# Learning a Binding Surface One Change at a Time: Tetratricopeptide Repeat Protein 32

The target is tetratricopeptide repeat protein 32 from *Calidris pygmaea*, and the binder is a minibinder of 76 residues. Every structure and every binding effect described here was computed, and none has been measured.

Target sequence: LEESNEEEEEEEDYEKEEEWIGFSQQWDAVQAFTEAVKLNPREHRLFGNRSYCYEKLQRYEEALRDAEMSLRLQPGWPKGFFRKGKALRGLKRYAEAARTFEELLRLDSANAEASAQLEACRALLRVSPWPCHPQPCHPWLLPCGV

Starting binder sequence: SSSVEKQLAGLLIRLIRAADDSDDSDDDDDDDSDIDDIFEELEQILKKNAGSKEDQKSVIKIAIAILAAFKVMRSN

Predicted structure:
């Protein structure tokens, strides 16, 4: 009758539960901010915080939507631009992300995180167009299908 | 229910404002007291709604969501 070692499974599941709780907590945070938006729909920090949660969940379109709403409510908010740039980068829209981080830097020119993000987006632009759009003629490579 | 959900959403808005003020505080001794008051009120709501198993589970999940939202605000 003592077939299962449920106590040992509970301890091994302890680490899995902590990781799941952390992921579930990000979704719970989204729900909490959503309920708070119903009570105060003009508080831009609610949308900025929800955008952060969506970005951590890799829900980049939702993150972008909320970042843009935060900027509609508070147009000069540097954190709103940062959230928008991160969401655009997650969507691989690197040119738009770079322009967004440039706008942040006009508002807060000493922001080291924004400068690092801008440099990263510019580097990704140089690499992304080349792998996705290979040149048909290389001196040492044959074009495909030719 | 919906009344409890509104009370908890109101507490979250108070947490957002208290957490935002603590970033700049040389003068903000009140922020620690306000946050303690908010969590104390959350505890009272949980005790009042500990009647049924479903109500307990729902209220506990919302309390965990508020704590997660607070952690997000502190990481921001």
């Amino acid at each position: 009758l003592e077939e299962s070692n449920e106590e040992e499974e509970e301890e091994e599941d302890y680490e899995k539960e902590e990781e799941w709780i952390g992921f579930s907590q990000q979704w719970d945070a989204v729900q909490a901010f959503t309920e708070a938006v119903k009570l105060n729909p003009r508080e831009h920090r609610l949308f900025g915080n929800r955008s952060y949660c969506y970005e951590k969940l890799q829900r980049y379109e939702e993150a972008l939507r909320d970042a843009e709403m935060s900027l509609r409510l508070q147009p000069g908010w540097p954190k709103g631009f940062f959230r928008k740039g991160k969401a655009l980068r997650g969507l691989k829209r690197y040119a738009e992300a770079a322009r967004t981080f440039e706008e942040l830097l006009r508002l807060d020119s000493a922001n080291a995180e924004a400068s690092a993000q801008l440099e990263a987006c510019r580097a990704l632009l140089r690499v992304s167009p080349w792998p996705c759009h290979p040149q048909p003629c290389h001196p040492w490579l044959l074009p495909c299908g030719v | 229910s919906s009344s409890v959900e509104k009370q908890l959403a109101g507490l979250l808005i108070r947490l957002i404002r208290a957490a935002d003020d603590s970033d700049d505080s040389d003068d903000d001794d009140d922020d620690d007291s306000d946050i303690d008051d908010i969590f104390e009120e959350l505890e009272q709501i949980l005790k009042k709604n500990a009647g049924s198993k479903e109500d307990q589970k729902s209220v506990i999940k919302i309390a965990i969501a508020i704590l997660a939202a607070f952690k997000v605000m502190r990481s921001n």

## L to K at position 12, R to M at position 17

Both positions lie on the binder's first helix. L12 nestles against the target's A32, F33 and A36, while R17 forms a salt bridge with the target's E43 and sits near the like-charged R45. The variant puts a charged lysine at 12 and an uncharged methionine at 17. Do these changes, taken together, help or harm the binder's binding?

They harm it, according to the prediction, and the starting design stays the current lead. The variant's placement on the target can't be modelled reliably, so there are no new contacts to read. A likely reason is that K12 brings charge to a greasy patch while M17 gives up the charge that paired with E43. The two changes came together, so their shares can't be separated.

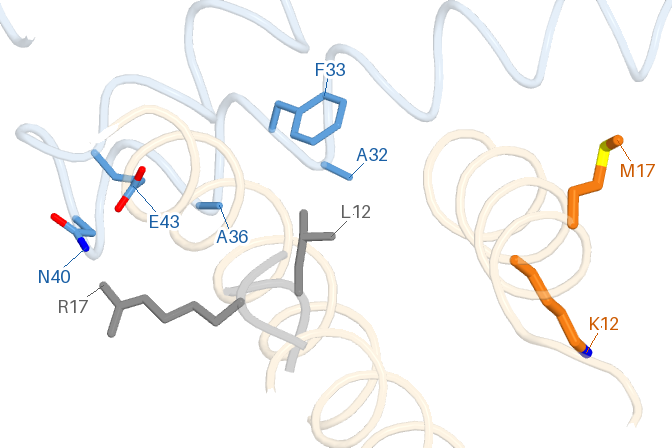
The changes L to K at 12 and R to M at 17, laid onto the earlier design's pose, with old side chains gray, new ones orange and the target's A32, F33, A36, N40 and E43 blue. These views use one predicted model apiece and draw its polar contacts as dashes; the description keeps to bonds found in a majority of the models.

## D to Q at position 23, A to Q at position 65

D23, on the first helix, has no steady contact with the target. A65, on the third helix, rests against the target's D28. Both become glutamine, which is polar, uncharged and longer than either. Could this pair cost the binder some of its grip on the target?

No: the predicted grip tightens, and by a large margin. This variant becomes the current lead. Q23 now hydrogen-bonds to the target's K79, and Q65 covers D28, Q31 and A32. Nearby, the binder's A68 gains contact with D28 and V72 with A29, though A9 loses its contact with E35. The longer side chains probably reach polar target residues that the old ones could not, but the gain belongs to the pair.

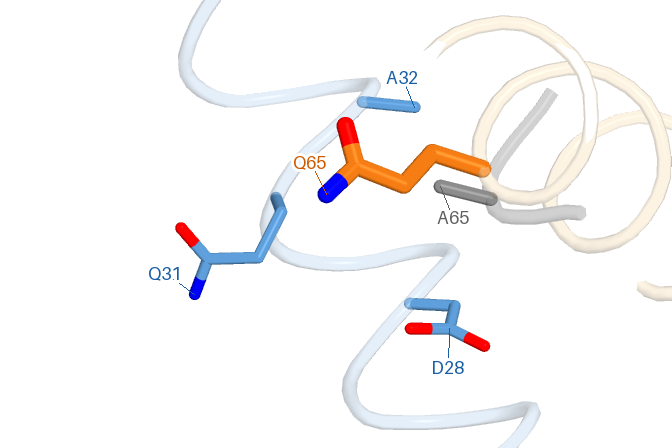
The change A to Q at position 65, with the target's D28, Q31 and A32.

## D to K at position 21

D21 is on the first helix, next to D20, and makes no steady contact with the target. Lysine reverses its charge. Is that expected to enhance affinity or reduce it?

Neither: predicted affinity stays about the same, and the current lead is kept. K21 finds no steady partner on the target either. Two contacts elsewhere disappear, the salt bridge from the binder's D20 to K79 and the touch of K71 on I21, yet the prediction hardly moves. A side chain that meets nothing on the target may simply have little direct say.

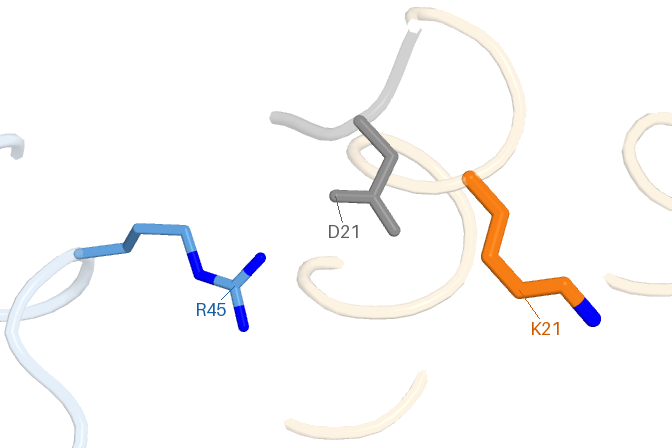
The change D to K at position 21, with the target's R45.

## S to P at position 3, I to N at position 60

S3 is near the start of the first helix and I60 is on the third. Neither touches the target. One change brings in proline, the other swaps a greasy side chain for a polar one. How would you characterise their effect on binding?

Favourable: binding is predicted to improve, and this variant becomes the current lead. Neither P3 nor N60 meets the target. The binder's A9 regains contact with E35, while D20 loses its salt bridge with K79. Those shifts don't explain the gain, and nothing here shows which change matters.

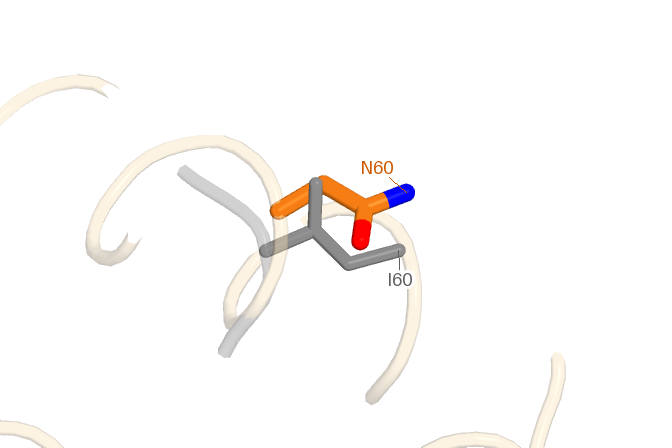
The change I to N at position 60, where no target residue is close enough to be drawn.

## R to H at position 17, K to F at position 71

R17 again holds the target's E43 by a salt bridge, with R45 close by. On the third helix, K71 lies against the target's I21. The variant places histidine at 17 and phenylalanine at 71. Does it help the binder's binding, or harm it?

It harms it, by the prediction, so the current lead stands. H17 still hydrogen-bonds to E43 and also to R45, but F71 leaves I21 and only grazes Q25. Histidine is a weaker match for an acid than arginine, which carries a full positive charge, and that may be part of the loss. The pair can't be untangled.

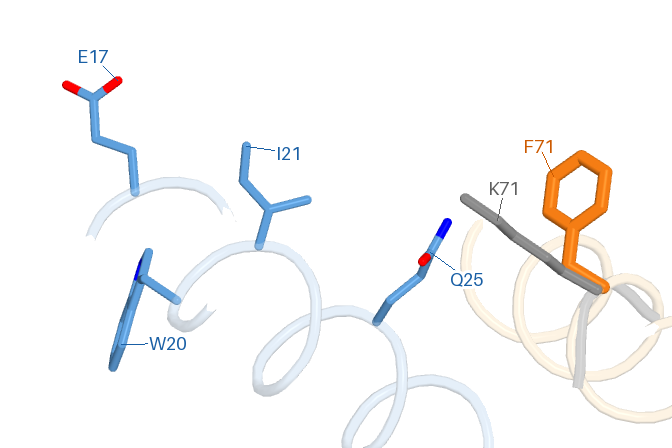
The change K to F at position 71, with the target's E17, W20, I21 and Q25.

## S to Y at position 1

S1 sits in the loop at the binder's very start, where it hydrogen-bonds to the target's E35. Tyrosine keeps a hydroxyl group but adds a large aromatic ring. Could that cost the binder some of its grip?

Yes, the grip is predicted to loosen, and the current lead is unchanged. Y1 turns to a different partner, hydrogen-bonding to the target's K38 and lying against it. The small serine probably suits E35 better than the bulky ring, which gives up that contact. This change was made alone, so the predicted loss is its own.

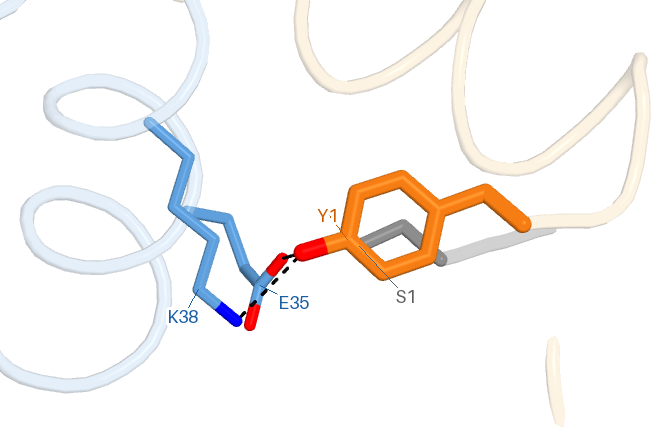
The change S to Y at position 1, with the target's E35 and K38.

## D to M at position 55, S to Q at position 75

Both positions are on the third helix. D55 has no steady contact with the target, and S75 only brushes I21 and Y52. Are methionine at 55 and glutamine at 75 expected to enhance affinity or reduce it?

The pair is expected to enhance it, and the variant becomes the current lead. The local contacts don't explain why: M55 still meets nothing on the target, and Q75 just skims Y52. Elsewhere, the binder's K6 comes to rest on L39. The credit stays with the pair.

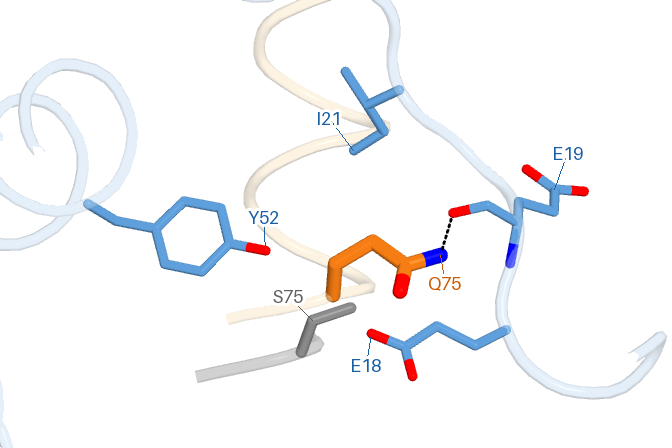
The change S to Q at position 75, with the target's E18, E19, I21 and Y52.

## L to F at position 12, L to N at position 46

L12 still fills the patch formed by the target's A32, F33 and A36. The binder's own L46, on its second helix, has no steady contact with the target. The variant puts an aromatic ring at 12 and a polar side chain at 46. Characterise the effect on binding.

Unfavourable: binding is predicted to suffer badly, and the current lead stays. F12 touches the same three target residues as before, and N46 touches none, so the contacts don't show the cause. One possibility is that the polar asparagine sits poorly where the binder had a greasy leucine, but the bulk of F12 could matter as much.

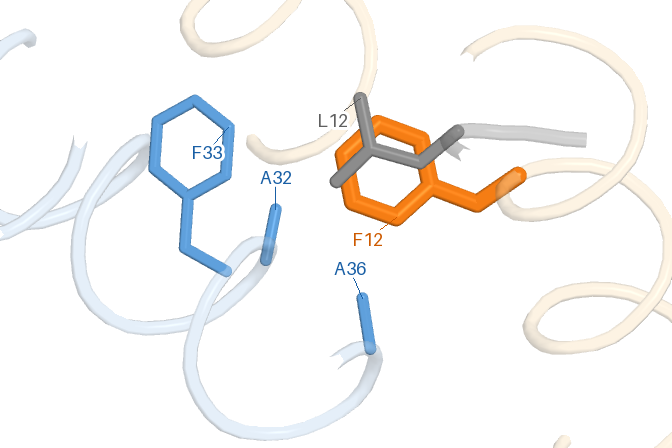
The change L to F at position 12, with the target's A32, F33 and A36.

## L to I at position 46

Here is the binder's position 46 again, this time alone. Leucine, which makes no steady contact with the target, becomes isoleucine, a side chain of the same size and greasiness but a different shape. Does this help or harm binding?

It helps, the prediction says, and the variant becomes the current lead. I46 still makes no steady contact with the target, and the binder's K6 even loses its hold on L39. The interface therefore gives no reason for the gain. A subtle effect within the binder itself is possible, but the contacts can't confirm it.

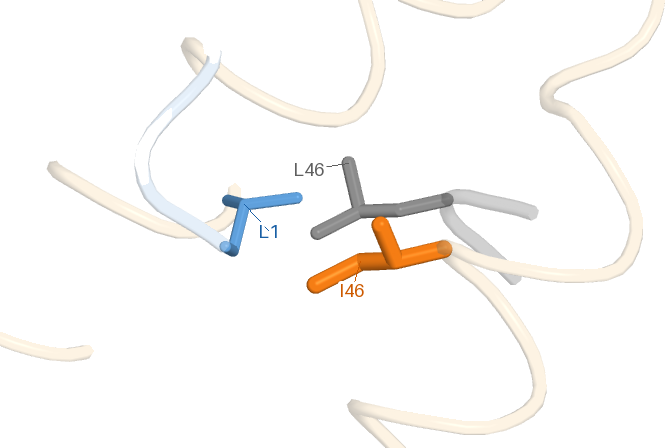
The change L to I at position 46, with the target's L1.

## A to S at position 69

A69, on the third helix, tucks against the target's A29 and F33. Serine is almost as small but carries a polar hydroxyl group. Could so slight a change cost the binder some of its grip?

Yes, and the predicted loss is large, so the current lead holds. S69 touches the same A29 and F33. The binder's I16 gains contact with F33, while K71 loses a hydrogen bond to Q25. Since the neighbours of position 69 stay the same, the likeliest reason is polarity: a hydroxyl pressed against greasy surroundings is a poor match.

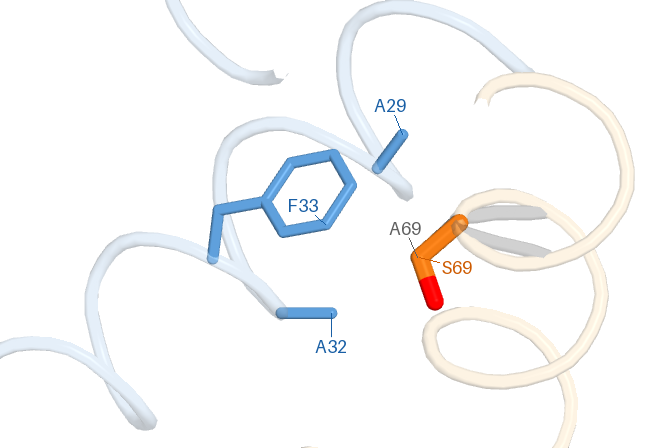
The change A to S at position 69, with the target's A29, A32 and F33.

## K to E at position 6, R to P at position 17

Both positions are on the first helix. K6 lightly touches the target's L39. R17 is now recorded only as lying near the like-charged R45. Glutamate reverses the charge at 6, and proline takes over at 17. Would you expect affinity to be enhanced or reduced?

Reduced, and strongly, in the prediction; the current lead remains. E6 still lightly touches L39, and P17 only skims R45. The binder's A9 reaches E35 and K71 reaches I21, but K71 drops its hydrogen bond to Q25. Proline tends to disrupt a helix when placed in its middle, which is a likely source of trouble, though the charge reversal at 6 came with it.

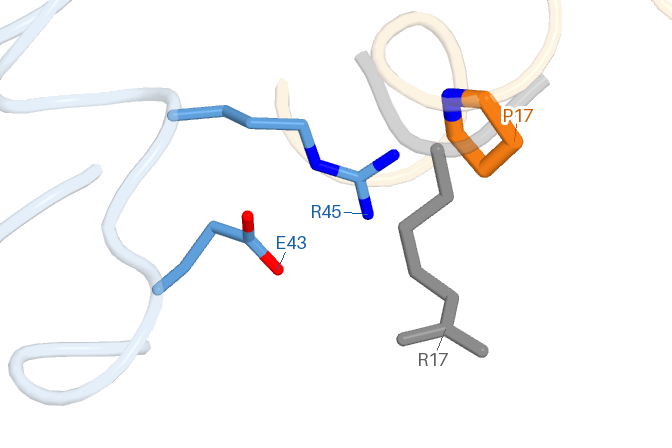
The change R to P at position 17, with the target's E43 and R45.

## I to V at position 16

I16, on the first helix, lies against the target's R45 and L46. Valine is equally greasy but slightly smaller. How would you characterise the effect on binding?

Favourable: binding is predicted to improve, and the variant becomes the current lead. V16 keeps R45 and L46 and adds F33. Around it, the binder's R17 settles against R45, D20 forms a salt bridge with K79, and K71 trades its hydrogen bond to Q25 for contact with I21. The more compact side chain may let the helix sit better here.

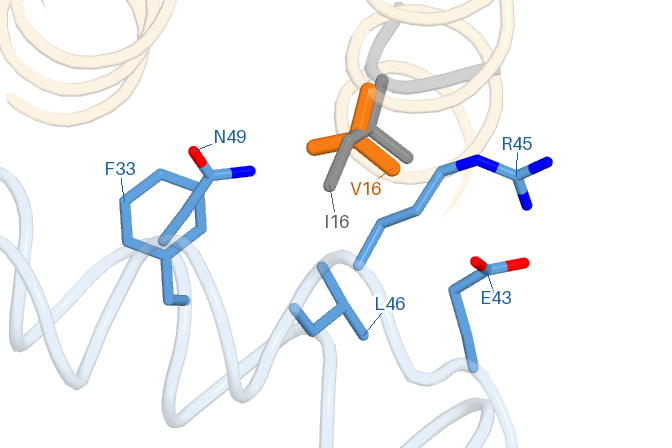
The change I to V at position 16, with the target's F33, E43, R45, L46 and N49.

## D to R at position 37, F to Y at position 70

D37 is on the second helix and F70 on the third, and neither has steady contact with the target. One change reverses a charge, and the other adds a hydroxyl to an aromatic ring. Do they help or harm binding?

Neither, really: predicted binding is about the same, and the current lead is kept. R37 and Y70 also stay clear of the target, and no other contact is seen to shift. With no partner across the interface, even a charge reversal may pass almost unnoticed.

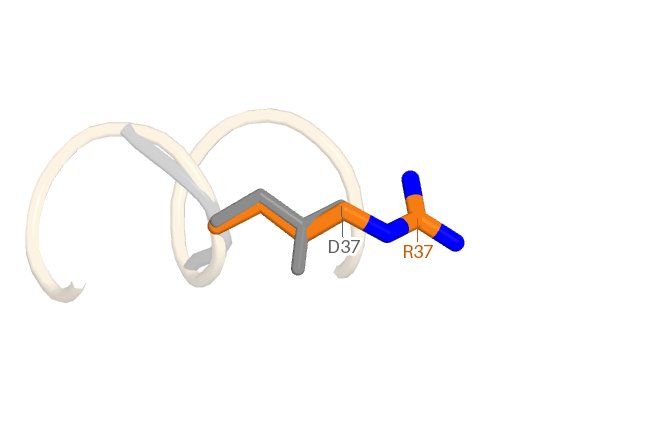
The change D to R at position 37, where no target residue is close enough to be drawn.

## L to I at position 42, L to A at position 67

L42 is on the second helix and L67 on the third, both without steady contact with the target. The first change keeps the side chain's size, while the second trims it sharply. Could they cost the binder some of its grip?

No, the predicted grip stays about as before, and so does the current lead. I42 and A67 make no steady contact with the target, although the binder's V72 now reaches F33. That extra touch brings no predicted gain, a reminder that counting contacts isn't the same as predicting strength.

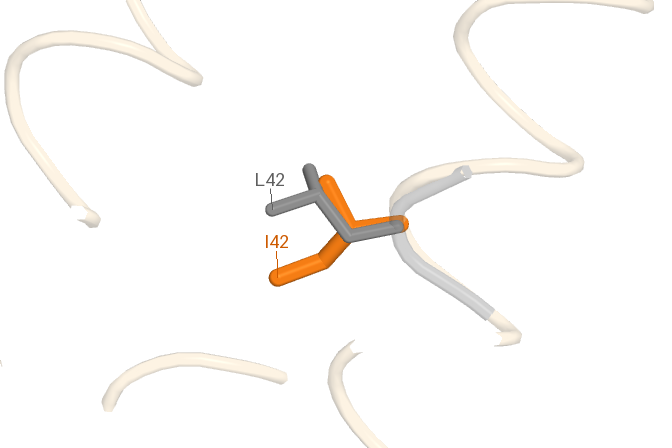
The change L to I at position 42, where no target residue is close enough to be drawn.

## V to L at position 16

V16 lies against the target's F33, R45 and L46. Leucine is just as greasy but larger. Is this expected to enhance affinity or reduce it?

It is expected to reduce it, and the current lead stays. L16 keeps R45 and L46 but exchanges F33 for E43. The binder's R17 loses both its salt bridge with E43 and its contact with R45, and L12 loses A36. New touches from A9, V72 and the backbone of N76 don't make up for this in the prediction. The larger side chain probably crowds the spot and disturbs its neighbours.

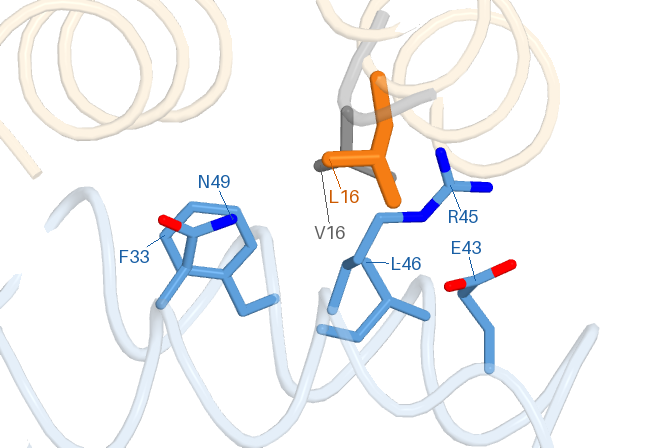
The change V to L at position 16, with the target's F33, E43, R45, L46 and N49.

## D to E at position 20, Q to M at position 23

Both positions are on the first helix. D20 forms salt bridges with the target's R45 and K79, and Q23 hydrogen-bonds to K79. Glutamate keeps the negative charge on a longer side chain, while methionine gives up the polar group. Characterise the effect on binding.

Neutral: predicted binding is roughly unaltered, and the current lead is kept. E20 holds its salt bridge with K79, still lies against R45, and gains a hydrogen bond to W77. M23 merely skims K79. Keeping the negative charge at 20 may offset what is lost at 23, though the pair can't prove it.

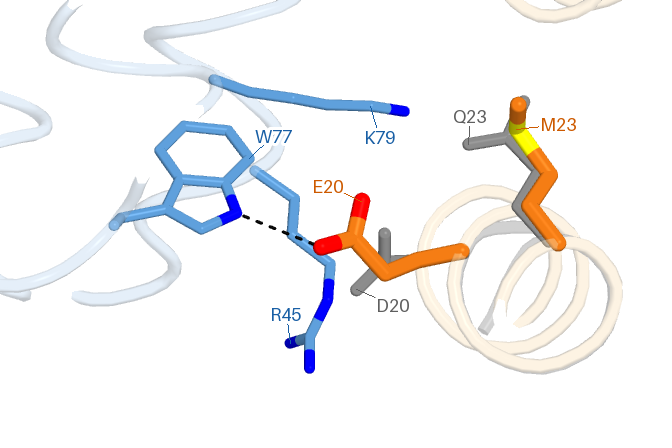
The changes D to E at position 20 and Q to M at position 23, with the target's R45, W77 and K79.

## A to L at position 69, K to V at position 71

On the third helix, A69 tucks against the target's A29 and F33, and K71 lies on I21. The variant puts a much larger greasy side chain at 69 and a shorter, uncharged one at 71. Does it help or harm binding?

It harms it, and severely, in the prediction; the current lead stands. L69 keeps F33 but loses A29, and V71 has no steady contact. The binder's A68 also lets go of D28 and A29, and V72 of C53. Leucine is probably too big for the close fit at 69, though V71 may add to the damage.

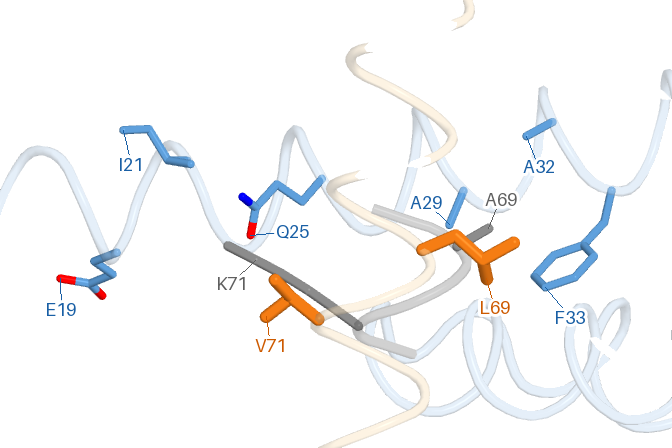
The changes A to L at position 69 and K to V at position 71, with the target's E19, I21, Q25, A29, A32 and F33.

## The best design

The overall best is the variant that brought V to position 16. It also carries P3, Q23, I46, M55, N60, Q65 and Q75, and it is predicted to bind far better than the starting design.

Best binder sequence: SSPVEKQLAGLLIRLVRAADDSQDSDDDDDDDSDIDDIFEELEQIIKKNAGSKEMQKSVNKIAIQILAAFKVMRQN

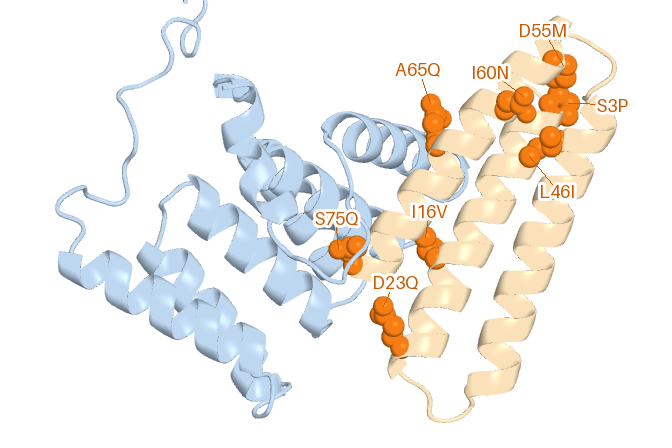
The whole complex, with the target pale blue, the binder pale orange and the side chains that differ from the start shown as orange spheres.

## What this target wants from a binder

The predictions favor a greasy stripe along the binder's first helix. A9, L12, I13 and V16 cover the target's A32, F33, A36, L39 and L46. Position 16 favors compact valine over isoleucine or leucine. Leucine is the safest choice at 12, since lysine and phenylalanine both appeared in weaker variants, each alongside another change.

Charges belong at the edge of that stripe. R17 pairs with E43, and all three variants that replaced it fared worse, though never alone. A negative charge at 20 suits R45 and K79. Q23 can hydrogen-bond to K79, but losing that bond alongside D to E at 20 made little predicted difference.

On the third helix, small and greasy is the rule at 69, against A29 and F33: serine alone was costly, and leucine, with a second change, was too. Q65 covers D28, Q31 and A32, and V72 lies against A29, Y52 and C53. Lysine at 71 is worth keeping beside I21, as both variants without it did worse, again in company. At the binder's start, a small serine facing E35 is favored over tyrosine.

Avoid polar groups in the tight greasy spots, extra bulk at 16 and 69, and proline in the middle of the first helix. Finally, don't ignore positions that never touch the target. Several tolerated change, yet L to I at 46 brought a predicted gain that the contacts can't explain.